The target was immunity protein 21 of a polymorphic toxin system from Micromonosporaceae.

Target sequence: MAALLEHTELYVDVDYRLFAMIDDSNDRRDVPPAPRGLGRWVSATPGYVLIEDIDDVVVLGCDIRLETWDGPPDFDPDDWDRTDVIEVSFASGILGFASGTAGGSADAYRLPPGRRWQVRLAWRTEPADPDELPTASVLIQFGPAEPN

Starting minibinder: NNTPFRKAYARFVIGTVGYAIDLKIEELDPSDEDDREELEEFKEERLEKLEEQFAEIIADEENEDVKEEFKEMEEEGKEEMEEKAEEFKERHN

Predicted complex (target, then binder):
């Protein structure tokens, strides 16, 4: 039975339908391709995860919950509009978030360094008043990667 | 010292300027003169924002060699936006 080891919540603005989760040791050569070019809503290279708003209605930003688990996370797919699972390494384990025009938040979350993670991402667009743009809820769960 | 994150953030910003133009172009018809002008206005606004963003990034950095790297990155982003906008206008035929 897996245990939740750590969690946090933060808000990230979405500009141009994108935001990123970036390990602070990343370099320019590992920029992921745009997710929509892959037919997806998430793309990644080591230390760099792009997340794309693919809804018809643009969201203002995302309320993000990050969770670290010691095994397979508790997850109910019925609560979410879409999910994806990726495997990503984070060399320093010091993660920040970036939007295209609203800046970034360095050192927003910490993982044990130098590991590969299985990362589950889930997106739910929240209801909004008819004349307002919505926000989305995003869950990001870090768990042990599959054995190679 | 946040130099590693500033570099990663700057790279993300540069990576998104092409995406921003591409997304805008999806809304527009290159054969429509008003749409061609709309793209030009969007580009100029994004160029101003890019200059603003990089001025802040550069001001926070103390290492002169790294400041120069940021200036080169900014120029790459400007060039990409200009190229994409020009390609759009050339497709009107």
């Amino acid at each position: 039975m897996a245990a939740l080891l750590e969690h946090t919540e933060l808000y990230v603005d979405v500009d141009y339908r994108l935001f990123a989760m970036i390990d602070d040791s990343n370099d320019r050569r590992d920029v992921p391709p745009a997710p929509r070019g892959l037919g997806r809503w998430v793309s990644a290279t080591p230390g760099y995860v792009l997340i794309e708003d693919i809804d018809d209605v643009v969201v203002l930003g995302c309320d993000i919950r990050l969770e670290t688990w010691d095994g397979p996370p508790d997850f109910d797919p019925d609560d979410w509009d879409r999910t994806d699972v990726i495997e990503v390494s984070f060399a320093s384990g010091i993660l920040g978030f970036a939007s295209g025009t609203a800046g970034g938040s360095a050192d927003a979350y910490r993982l044990p360094p130098g590991r590969r993670w299985q990362v589950r991402l889930a997106w739910r667009t929240e209801p909004a008043d008819p004349d307002e743009l919505p926000t989305a809820s995003v869950l990001i769960q870090f768990g042990p990667a599959e054995p190679n | 010292n946040n130099t590693p994150f500033r570099k990663a953030y700057a790279r993300f910003v540069i990576g998104t300027v092409g995406y921003a133009i591409d997304l805008k172009i999806e809304e527009l018809d290159p054969s429509d003169e008003d749409d061609r002008e709309e793209l030009e206005e969007f580009k100029e606004e994004r160029l101003e924002k890019l200059e603003e963003q990089f001025a802040e990034i550069i001001a926070d950095e103390e290492n002169e060699d790294v400041k120069e790297e940021f200036k080169e990155m900014e120029e790459e982003g400007k060039e990409e936006m200009e190229e994409k906008a020009e390609e759009f206008k050339e497709r009107h035929n």

All structures and binding effects here are model predictions, and experiments might show otherwise.

The first round made F5I and L23K in binder helix 1, and the pair was predicted to impair binding severely. Binder F5 had lain against target G96, G104, S105 and A106, and L23 against target Y16. The variant could not be placed reliably, so the starting design remained the parent.

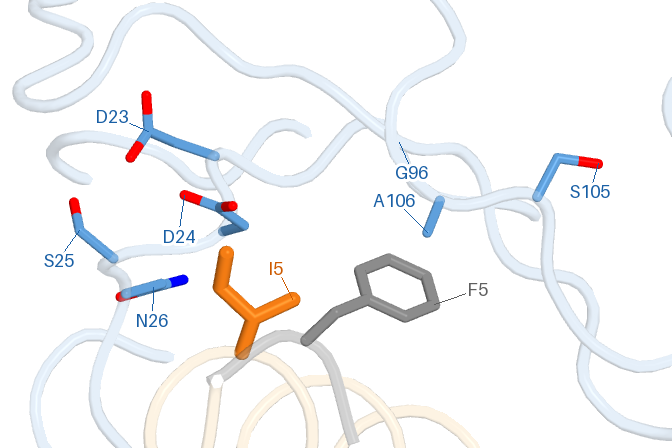
F5I overlaid on the parent's pose near target D24, G96, S105 and A106, with the old side chain gray, the new one orange and target residues blue. Only one of the repeated predictions is pictured each time, with dashes for its possible hydrogen bonds; the text follows the consensus of the predictions, so the two can differ.

K7R and Y9H, also in helix 1, were predicted to improve binding. Position 7 made no lasting contact either way. Binder H9 kept the tyrosine's packing against target A98 and G103 and added a hydrogen bond to the G103 backbone, suggesting that the shorter ring placed a polar group well. Both replacements were carried forward.

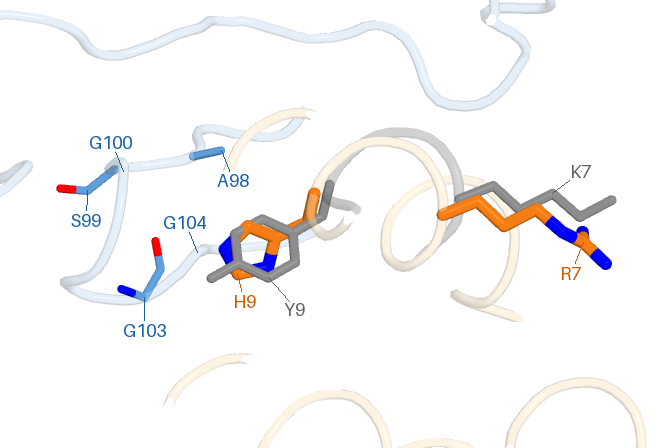
Y9H and K7R, with target A98, G100 and G103.

In helix 2, F42E with K49E was predicted to impair binding greatly. Binder position 42 lost its packing on target Y16, while position 49 left target T101 to hydrogen-bond with Y16. The salt bridge from binder R46 to target D15 also disappeared, perhaps disturbed by the added negative charge. Neither replacement was kept.

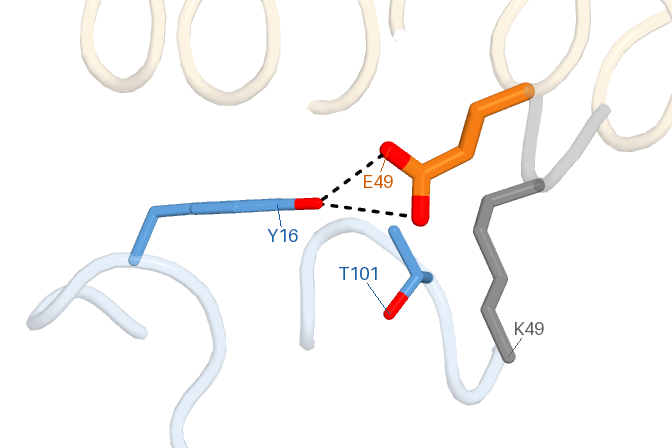
K49E with target Y16 and T101.

The helix 1 replacements V17I and L23M were predicted to impair binding and were dropped. Binder I17 packed more fully on target T101, but M23 lost the leucine's marginal contact with target R36. Packing between binder F42 and target Y16 went too, as did the salt bridge to target D15, which may have outweighed the gains.

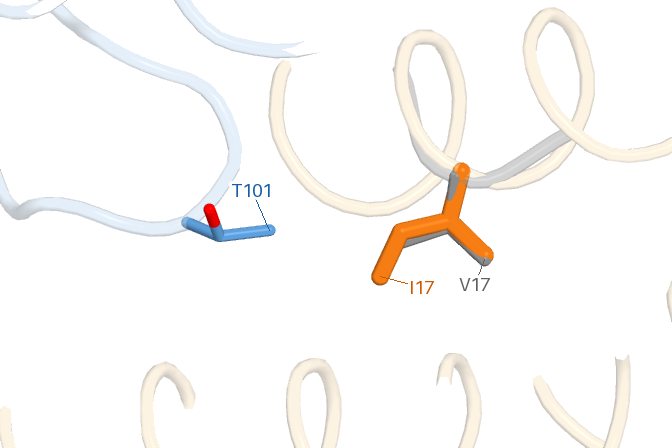
V17I beside target T101.

Next came P4A, H9R and E26L in helix 1, predicted to impair binding sharply. Binder A4 reached target S25, and position 26 stayed out of contact. Binder R9 still touched target G103 but lost the backbone hydrogen bond and the packing on A98, so a flexible arginine seemed a poor substitute for the ring. The parent stood.

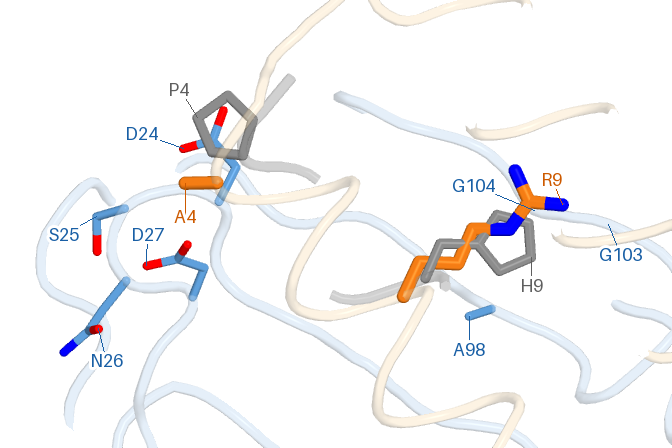
H9R and P4A with target D24, S25, A98 and G103.

Combining F5I and R11K in helix 1 with R46Q in helix 2 was predicted to impair binding severely, and the set was discarded. It removed the ring lying on target G96 and F97 and the charge paired with target D15; binder R11 had only grazed the target. No dependable pose emerged to apportion the damage.

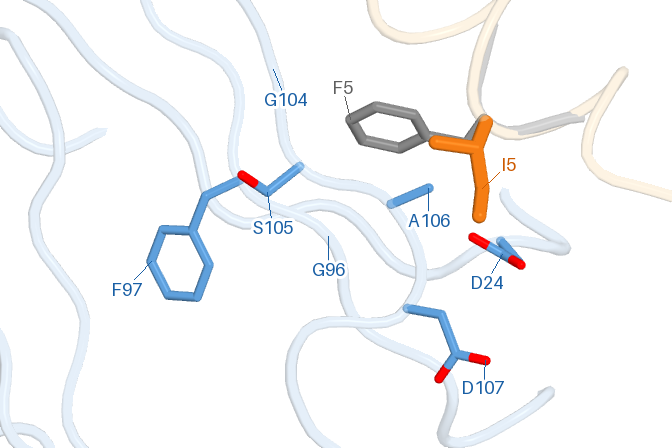
F5I overlaid on the parent's pose near target G96, F97 and G104 to A106.

F5I, paired this time with K89I in helix 3, was again predicted to impair binding severely, leaving no reliable pose and the same parent. Binder K89 had made no stable target contact, so suspicion fell on position 5. Glycines such as target G96 and G104 expose backbone, which a flat ring probably covers better than a branched side chain.

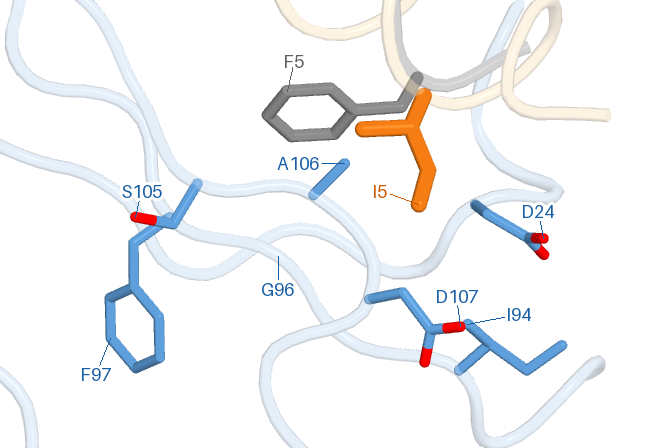
F5I with target G96, F97, S105 and A106.

A20I in helix 1 and K49Y in helix 2 were predicted to impair binding heavily and were set aside. Binder I20 still met target Y16, but Y49 only brushed target T101, where the lysine had packed. The binder shifted, and its F5 lost target F97 and G104, as though the extra bulk could not be accommodated.

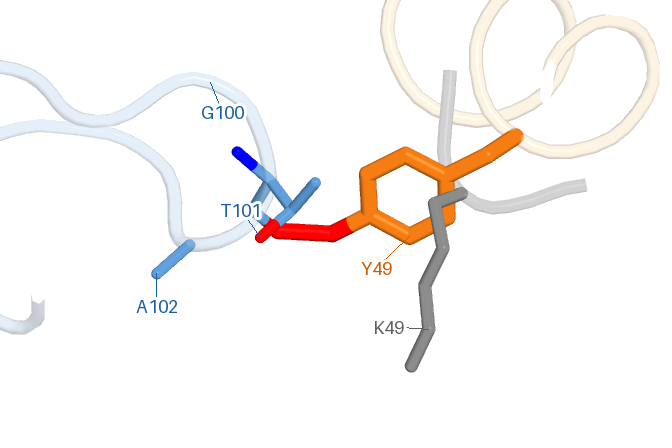
K49Y near target G100, T101 and A102.

The round with F5Q and A8Y in helix 1 was predicted to impair binding drastically, and the parent was retained. A polar amide replaced the phenyl ring, and a large ring replaced the methyl group resting on target I22. Either could have disrupted packing, but the pose was too uncertain to say.

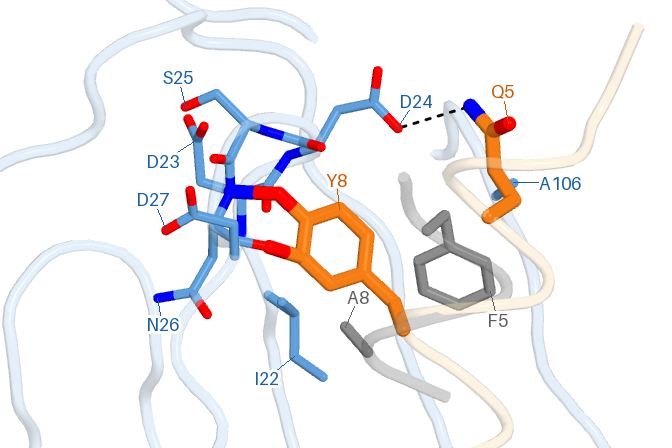
A8Y and F5Q with target I22, D24, N26 and A106.

Together, F5N and R46L were predicted to impair binding severely and went no further. Asparagine offered little of the phenylalanine's nonpolar surface, and leucine could not form a salt bridge with target D15. No trustworthy placement was found.

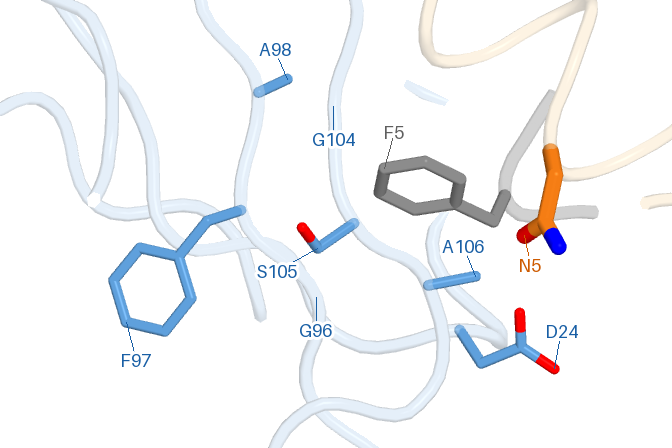
F5N with target G96, F97, G104 and A106.

F5L and A20Q, both in helix 1, were predicted to impair binding greatly and were not adopted. Binder Q20 touched target Y16 and L18, but L5 held no stable contact, and binder A8 and H9 lost target I22 and A98, respectively. Hydrophobicity alone apparently did not suffice at position 5.

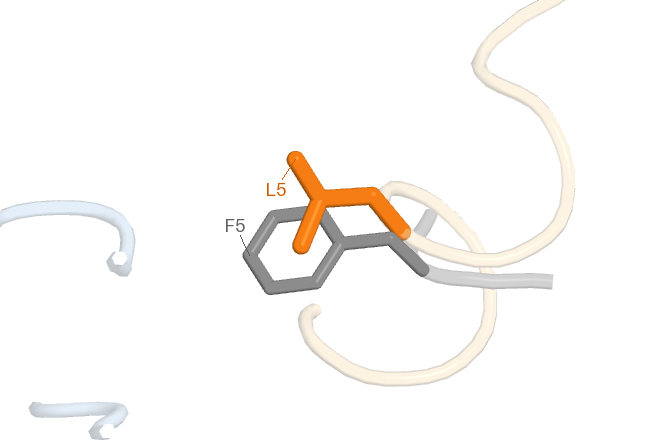
F5L with the parent overlaid on the new pose and no target residue near enough to draw.

Y19A in helix 1 with Q53Y in helix 2 was predicted to impair binding strongly, so the parent stayed. Binder Y19 had packed against target L18, A34 and E52 and hydrogen-bonded to E52, whereas alanine scarcely reached L18. Binder Y53 kept packing on target T101 but lost the glutamine's backbone hydrogen bonds. Both losses plausibly mattered.

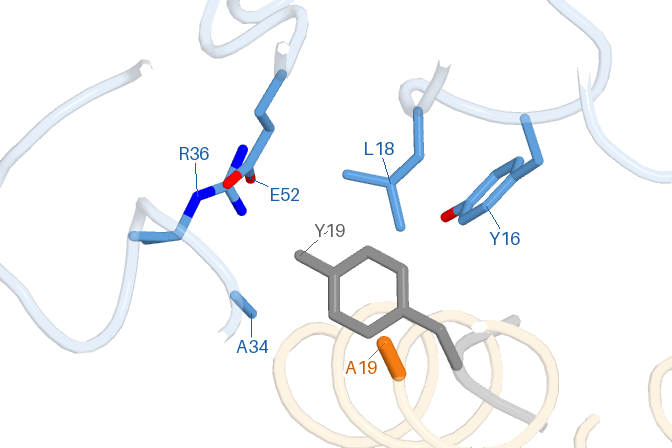
Y19A with target L18, A34 and E52.

P4G and F12G in helix 1, with Q53R in helix 2, were predicted to improve binding and gave the new parent. Position 4 remained peripheral. Binder G12 surrendered broad packing, including on target L18, F19, V31 and L50, a loss that would not itself explain a gain. However, binder R53 hydrogen-bonded to the backbone of target T101 and A102, and binder N2 and H9 gained hydrogen bonds to target D24 and G100, respectively. Removing the ring may have let the helix settle differently, though no replacement was tested alone.

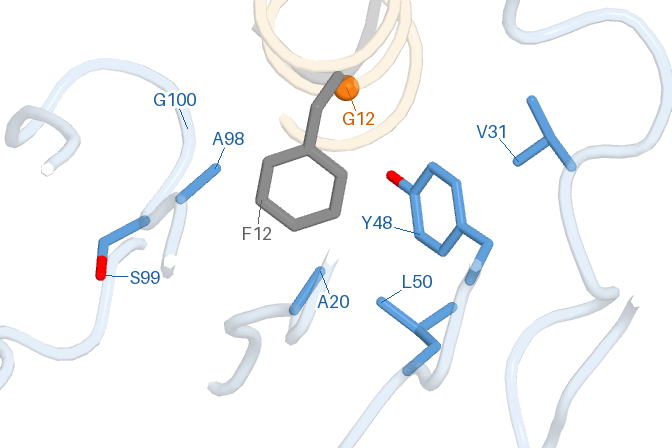
F12G with target V31, Y48, L50 and A98 to G100.

A8M and A20V in helix 1, plus K49Q in helix 2, were predicted to impair binding sharply and were dropped. Local contacts explained little: binder M8 reached target G96 and A106, V20 kept target Y16, and Q49 hydrogen-bonded to target T101. Binder N2, however, lost target D24 and A106, possibly displaced by the methionine.

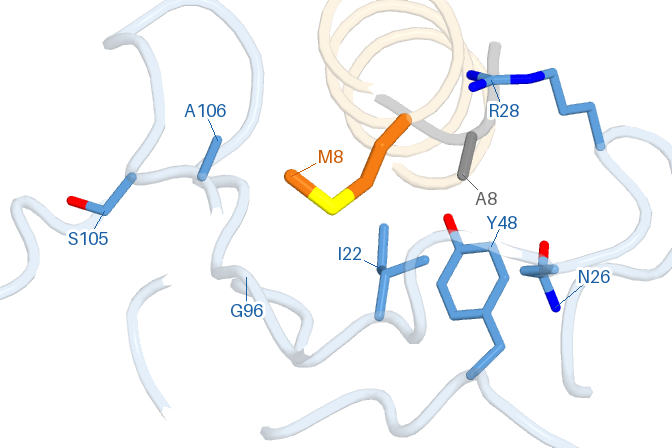
A8M with target I22, Y48, G96 and A106.

The helix 1 trio R7W, A8D and R11Q was predicted to leave binding about the same. Binder W7 packed on target R28, and D8 added a salt bridge and backbone hydrogen bond to target R29. Against that, binder Q11 lost target R28 and binder N2 its hydrogen bond to target D24. Gains and losses seemed to cancel, and the parent was kept.

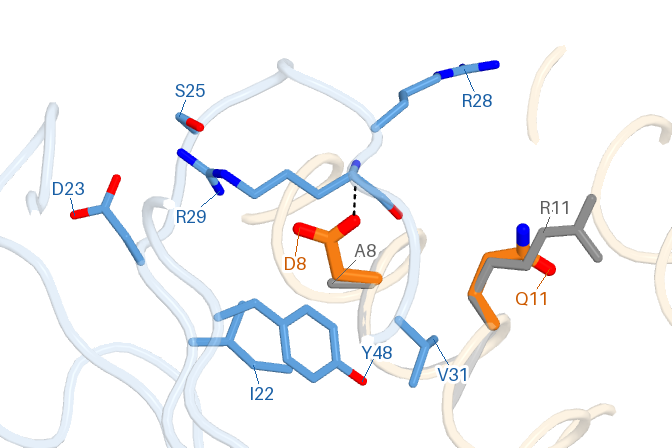
A8D and R11Q with target I22, R28, R29 and V31.

N2H in the binder's N-terminal loop and E56K in helix 2 were predicted to improve binding and were carried forward. Binder H2 preserved the contacts with target D24 and A106, and its ring also reached target D107. Position 56 had no persistent contact, though reversing its charge might have suited this acidic target.

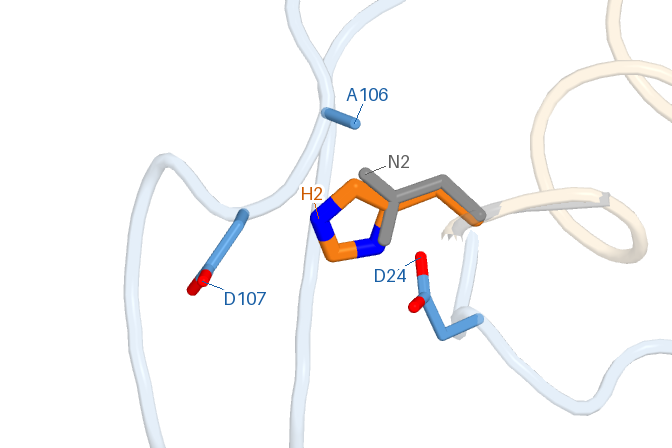
N2H with target D24, A106 and D107.

A20F in helix 1 and R53H in helix 2 were predicted to impair binding severely and were rejected. The pose was unreliable, but phenylalanine may have crowded target Y16, and histidine may have been too short to reach the backbone of target T101 and A102.

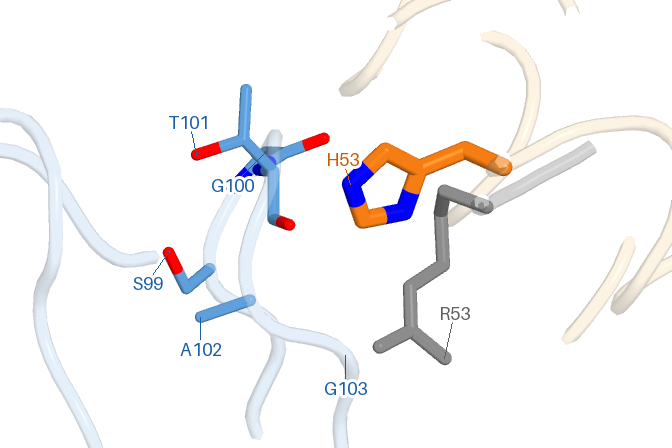
R53H with target T101, A102 and G103.

The best design therefore carried N2H, P4G, K7R, Y9H, F12G, Q53R and E56K. It had a confidently modelled interface and was predicted to bind far better than the start.

Final sequence: NHTGFRRAHARGVIGTVGYAIDLKIEELDPSDEDDREELEEFKEERLEKLEERFAKIIADEENEDVKEEFKEMEEEGKEEMEEKAEEFKERHN

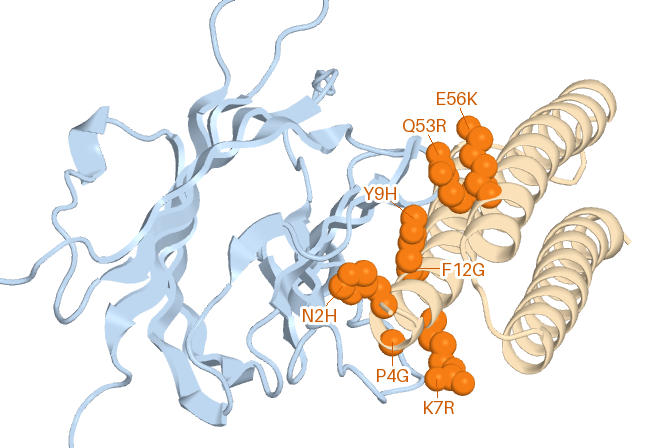
The final complex, with the target pale blue, the binder pale orange and side chains differing from the start as orange spheres.

For this target, the predictions favored phenylalanine at binder position 5, covering target G96 to A98 and G104 to A106. They also favored side chains that hydrogen-bond to exposed target backbone: histidine at 9 for G100 and G103, and arginine at 53 for T101 and A102. Histidine at 2 extended the interface to target D24 and D107. Elsewhere, the favored arrangement set binder Y19 against target L18 and E52, binder A20 and F42 against target Y16, binder R46 opposite target D15, and binder K49 along target T101. A large ring at 12 was dispensable, at least alongside P4G and Q53R.

Although replacements always came in groups, the predictions argued against aliphatic or polar side chains at binder position 5, anything larger than alanine at 20, a bulky residue at 8, truncating Y19, and removing the positive charges at 46 and 49.